Client: My target is a putative tail fiber protein from Enterobacteriaceae, with a gp53-like C-terminal domain: MSFFELSGIGTDNLIAKFPNGLIIQVFRRSFVNSATVAVPVITPTTYPTPFPSGLWGVFATKSTYAQVSMSCESATSTGFNIVTVLNTGAGGAATASSAYFIALGY

My starting design is an 82-residue minibinder: QSSRRLYQLVVQNPDIQGFDSEILRDLYDEVMDVYDKEGLNQKKIKKILKKYIKKDMGMKDAEVLKVKVDKKDKNFSAKILN

Backbone model:
Amino acid sequence: MSFFELSGIGTDNLIAKFPNGLIIQVFRRSFVNSATVAVPVITPTTYPTPFPSGLWGVFATKSTYAQVSMSCESATSTGFNIVTVLNTGAGGAATASSAYFIALGY
Amino acid sequence: QSSRRLYQLVVQNPDIQGFDSEILRDLYDEVMDVYDKEGLNQKKIKKILKKYIKKDMGMKDAEVLKVKVDKKDKNFSAKILN
């Protein structure tokens, strides 16, 4: 494993660098929901480390069953916007939410 | 071509978001420095946010309308028309 680089073990910010130049980052971020149904909330965030050459994509799954739609928008090599929308009128209970993210690039 | 839409931007203190990014730390600290020294100065804080939104969020035509600071929850927010 002399070419493989892995950092952030035991944290919410894992970086895996492969010998062929592929970089995979796995991380968890919190975000804030609005209390108002159908009003988008933008929570900007960044990868654990910038991609030096480019981003292929960033993907997310929520850590909660709360009725929040979520997207990763305006992604660049340094970060992206978490955009969430509360789908039902029970929104106050999910003011603090989190998601896991996987970003791939080089 | 879509009509412009209202969004809420929320910037959390990086200590609670899960990662202390330099870009977000700089933004948060710049806004909170104005707030701590001058209170909720809408003009100055909007100027800081417009620069960030244009440069780092890719929302070049966005308008910043109303800013709020939540010291208890350690965030600030703004209504944005984009």

Where does it sit?

Consultant: Mainly along target residues V39 to T46 and R28 to V32, with loop residues D12 and N13 nearby. The binder's first strand pairs with the backbone of target P40 and I42, while its helices reach target I42 and P44. Every structure and binding effect discussed here is predicted by computation, not measured. Each design makes swaps in the template, the best binder so far.

Client: What does M59K do?

Consultant: It is predicted to bind more weakly. Binder M59 rests against target I42 from a loop, whereas the lysine design has no reliable placement. A charge probably suits that hydrophobic surface poorly.

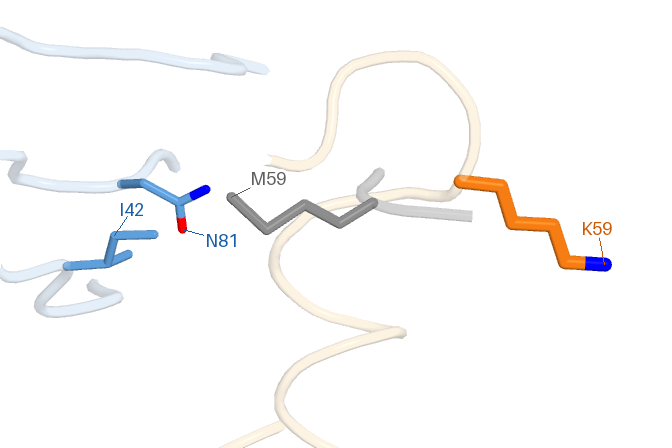
M59K overlaid on the template's pose, with the old side chain gray, the new one orange, and target I42 and N81 blue. Throughout, dashed lines are the polar contacts of just the one model drawn; only those that persist from model to model count as bonds in the text.

Client: And Q17N?

Consultant: This design is predicted to bind more tightly and becomes the template. Loop residue Q17 only grazes target S30 and T43 to T45. Asparagine lies against target R29 and hydrogen-bonds to the backbone of target S30, though binder Q12 loses a hydrogen bond to that serine. The shorter amide seems better positioned.

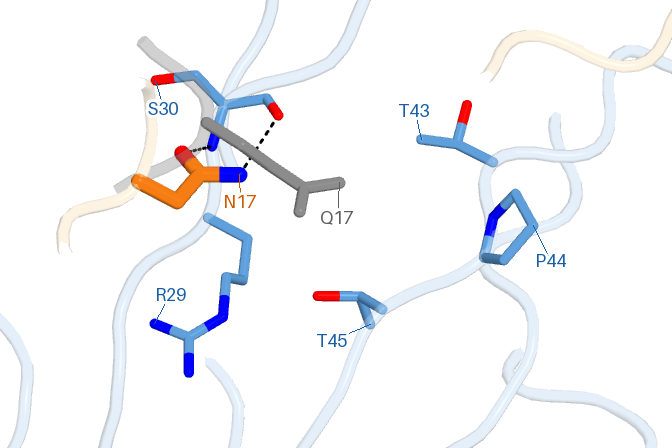
Q17N with target R29, S30, T43, P44 and T45.

Client: What about L9F?

Consultant: Weaker binding is predicted. Both side chains reach target I42 and P44 from the first strand. Binder N17 gains a hydrogen bond to target S30, but binder L6 and Q12 lose target V39 and T43, respectively. The bulkier ring may disturb how the strand sits.

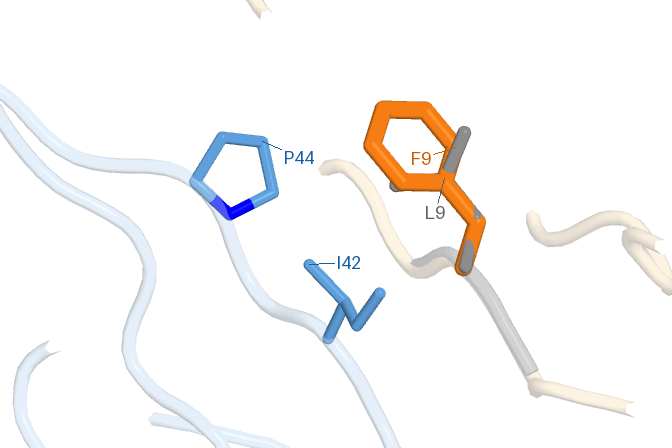
L9F with target I42 and P44.

Client: Suppose Q8M, F19V and L24F go in together?

Consultant: The combination is predicted to bind more weakly. M8 keeps the backbone pairing, and F24 meets target P44 as leucine does. Valine, however, loses F19's contacts with target R29 and T46. Its shorter reach may matter, but the swaps aren't separated.

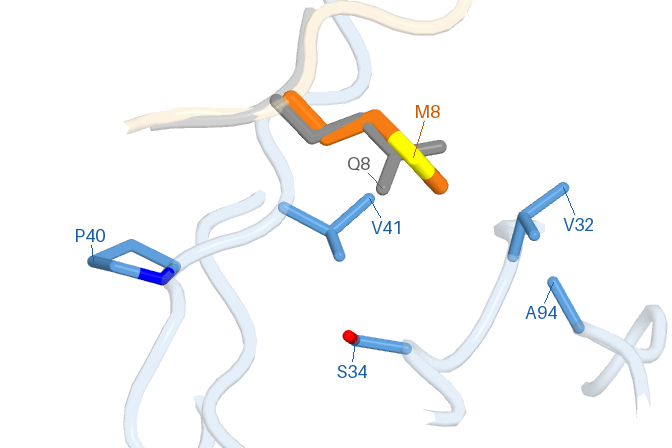
Q8M with target V32, S34, P40, V41 and A94.

Client: How does Y52F fare?

Consultant: Predicted binding is about the same, so the template keeps tyrosine. This second-helix ring goes from skimming target P44 to resting on it. Elsewhere, gains such as binder V11 against target P44 may offset losses such as binder L6 against target V39. The hydroxyl appears dispensable.

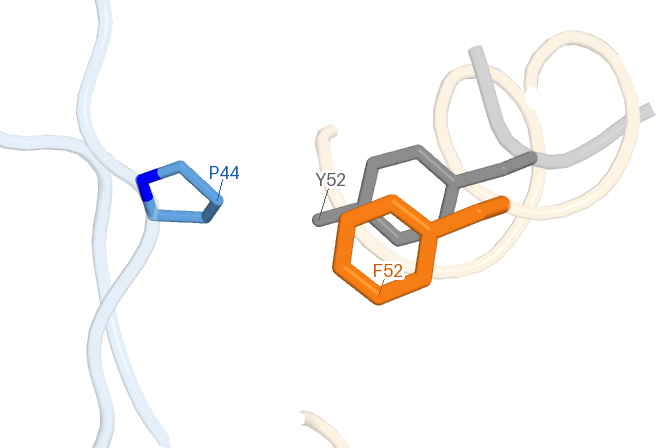
Y52F with target P44.

Client: And M57Q?

Consultant: It is predicted to bind far more weakly. M57 covers target I42 from the second helix, and with glutamine no dependable arrangement emerges. The side chains are similar in size, which suggests that methionine's nonpolar character matters.

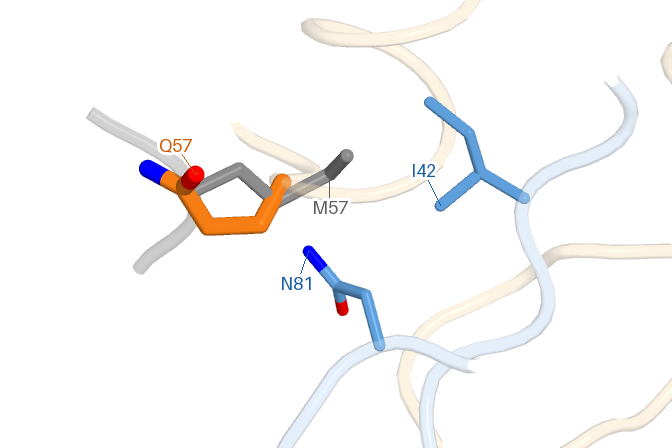
M57Q overlaid on the template's pose, with target I42 and N81.

Client: What happens with L9K, Y52R and N75D?

Consultant: Much weaker binding is predicted, and the binder's position is uncertain. In the template, L9 contacts target I42 and P44, Y52 brushes that proline, and N75 has no lasting target contact. Charges beside this hydrophobic patch are a plausible cause, though no single swap can be blamed.

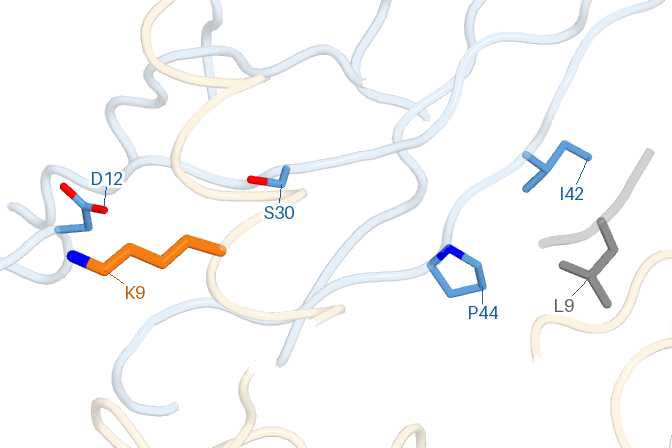
L9K overlaid on the template's pose, with target D12, S30, I42 and P44.

Client: What about V10A?

Consultant: That design is predicted to bind more weakly. V10 leans on target V41 and shares a backbone hydrogen bond with target I42. Alanine keeps neither, and the binder sits differently. Valine's branched side chain favors strands, so it may support the pairing as well as fill space.

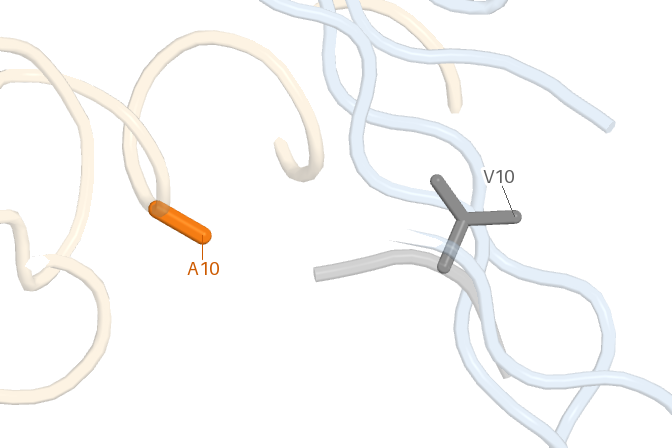
V10A with the template overlaid on the new pose, and no target residue near enough to draw.

Client: And Y7R, Q12I and E30K together?

Consultant: They are predicted to bind more tightly as a set, and all enter the template. R7 retains tyrosine's contacts with target P40 and I42, presumably through its long carbon stem. I12 trades a hydrogen bond to target S30's backbone for packing against that residue, and stays beside target T43. Binder position 30 has no stable target contact either way. Binder N17 gains a backbone hydrogen bond with target R29, while binder L9 leaves target I42. Isoleucine suits a strand, but the credit can't be divided.

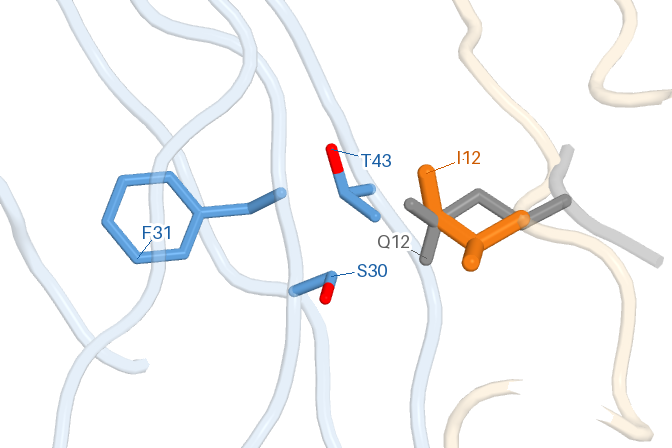
Q12I with target S30, F31 and T43.

Client: How about L6M, R7K and L24I?

Consultant: This design is predicted to bind far more weakly. The template sets L6 against target V39, R7 against target P40 and I42, and L24 against target P44 and T45. The variant can't be placed reliably, so contacts don't reveal which of these conservative swaps matters.

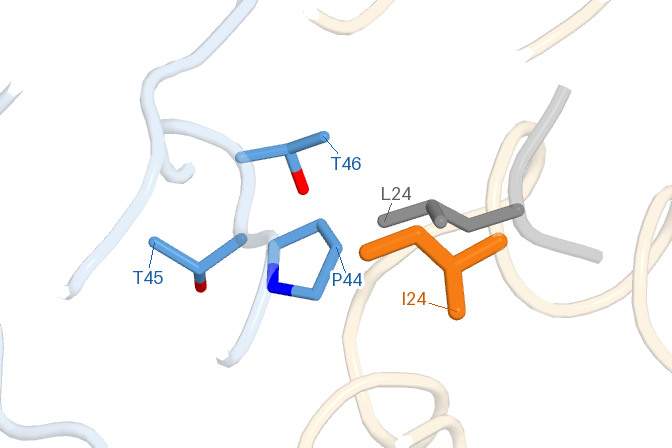
L24I with target P44, T45 and T46.

Client: What does R7E do?

Consultant: The prediction is much weaker binding. Arginine lies across target P40 and I42, while glutamate only brushes target V39 and P40. The strand slips, with binder L9 replacing Q8 as the backbone partner of target P40. Since tyrosine and arginine both fit, a short acidic side chain may cover this nonpolar surface too poorly.

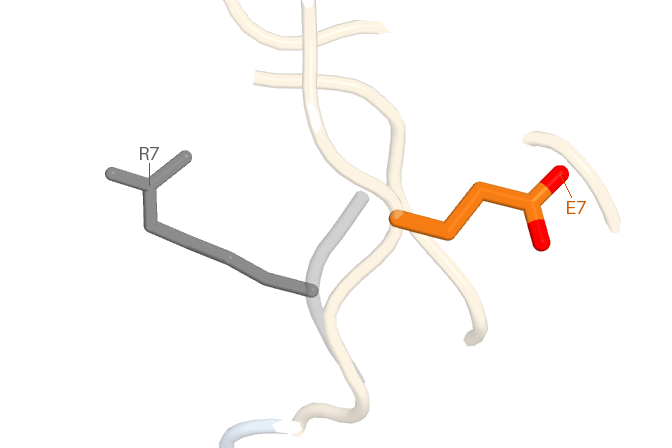
R7E with the template overlaid on the new pose, and no target residue within drawing range.

Client: And I16E?

Consultant: It is predicted to bind far more weakly, with no trustworthy pose. Loop residue I16 makes only glancing contact with target S30, which doesn't explain so large an effect. Perhaps it helps shape the binder's own loop.

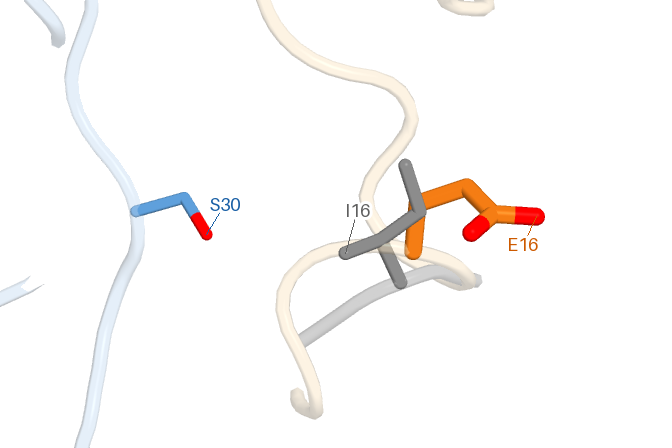
I16E with target S30.

Client: What about L6V, Q8F and F19L?

Consultant: Binding is predicted to be much weaker. V6 still meets target V39, and F8 keeps the backbone pairing while adding target S34 and V39. Position 19 moves from target N13 and P48 to T45, and binder V10 exchanges target V41 for T43. These contacts offer no clear explanation, and show that added packing needn't help.

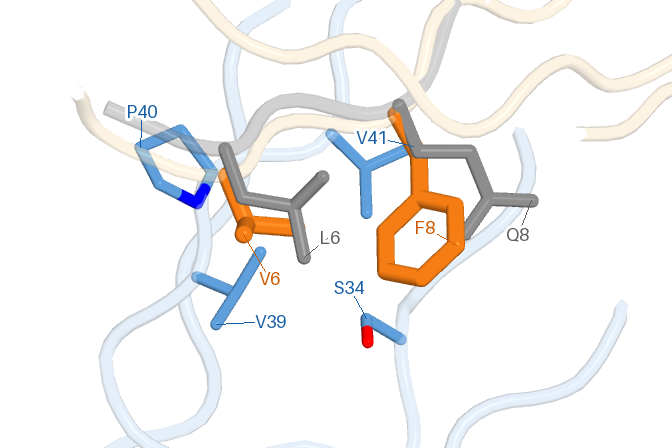
Q8F and L6V with target S34, V39, P40 and V41.

Client: And Q8L, S21L and K74D?

Consultant: This combination is predicted to bind far more weakly. In the template, Q8 pairs with target P40 and I42, S21 sits against target T46, and K74 has no persistent target contact. The variant finds no convincing position, leaving the cause unresolved.

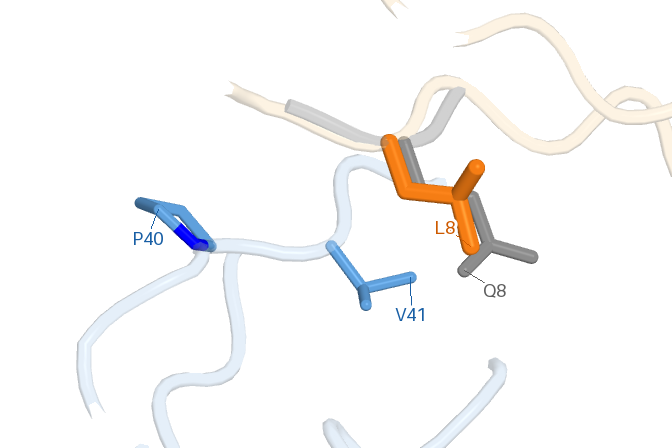
Q8L with target P40 and V41.

Client: How does N75L fare?

Consultant: Tighter binding is predicted, so it joins the template. Asparagine in the third strand makes no sustained target contact, whereas leucine just reaches target V32. Binder I12 adds target F31, and binder N17 gains hydrogen bonds to target D12 and S30 while losing its backbone bond with target R29. Leucine suits a valine neighbor, but the touch is so light that the benefit may be indirect.

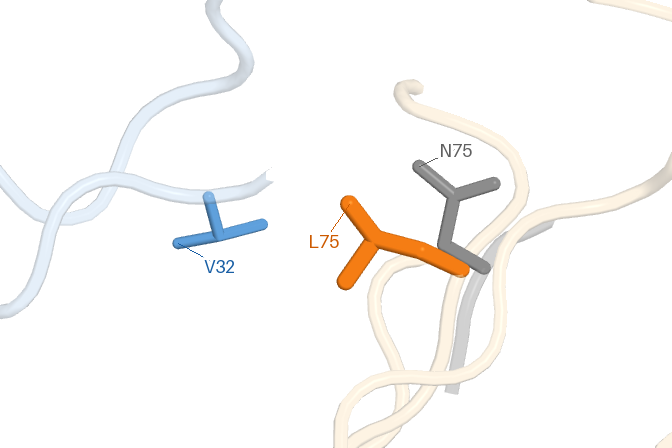
N75L with target V32.

Client: What about L6P?

Consultant: It is predicted to bind far more weakly. Proline loses leucine's contact with target V39, binder R7 leaves target I42, and the strand slips so that binder L9 pairs with target P40. Proline's constrained backbone and missing amide hydrogen probably distort the strand.

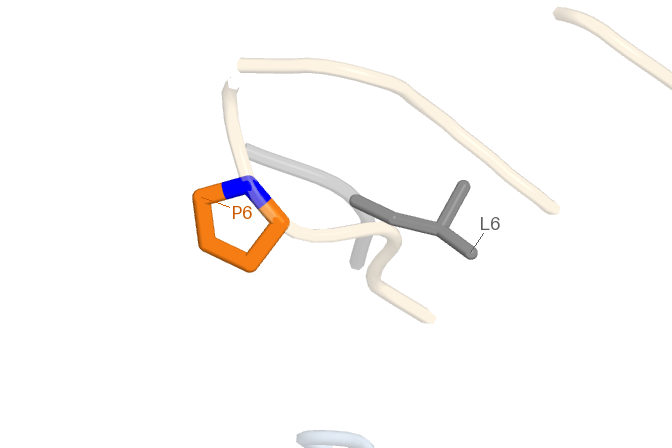
L6P with the template overlaid on the new pose, and no target residue close enough to show.

Client: And I16K?

Consultant: Weaker binding is predicted. The faint contact with target S30 disappears, and binder N17 loses hydrogen bonds to target D12 and N13. Both charges fare worse than isoleucine here, suggesting that a hydrophobic residue helps organize the loop.

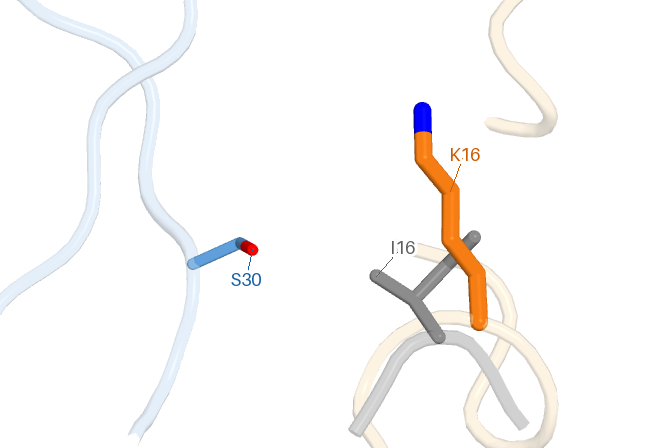
I16K with target S30.

Client: Which design comes out best?

Consultant: The one carrying Y7R, Q12I, Q17N, E30K and N75L. It has a confidently modelled interface and is predicted to bind far more tightly than the start: QSSRRLRQLVVINPDINGFDSEILRDLYDKVMDVYDKEGLNQKKIKKILKKYIKKDMGMKDAEVLKVKVDKKDKLFSAKILN

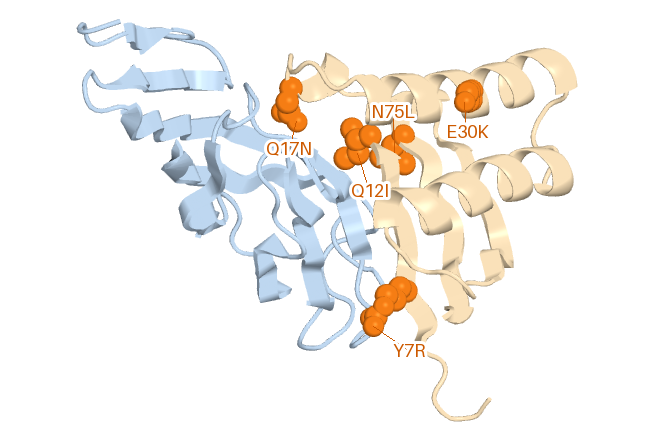
The final complex, with the target pale blue, the binder pale orange, and side chains that differ from the start as orange spheres.

Client: So what does this target want from a binder?

Consultant: The predictions favor a strand whose positions 8 and 10 pair with the backbone of target P40 and I42. Along it, they favor leucine at 6 and 9, a long or aromatic side chain at 7, and branched residues at 10 and 12, although I12 is never assessed alone. They also favor nonpolar cover for target I42 and P44: methionine at binder 57 and 59, leucine retained at 24, and an aromatic ring at 52. Near target R29 and S30, they prefer the short amide of binder N17 beside hydrophobic I16, and near target V32, leucine at binder 75.

They argue against proline at binder 6, glutamate at 7, a bulky ring at 9, alanine at 10, either charge at 16, and polar replacements for those methionines.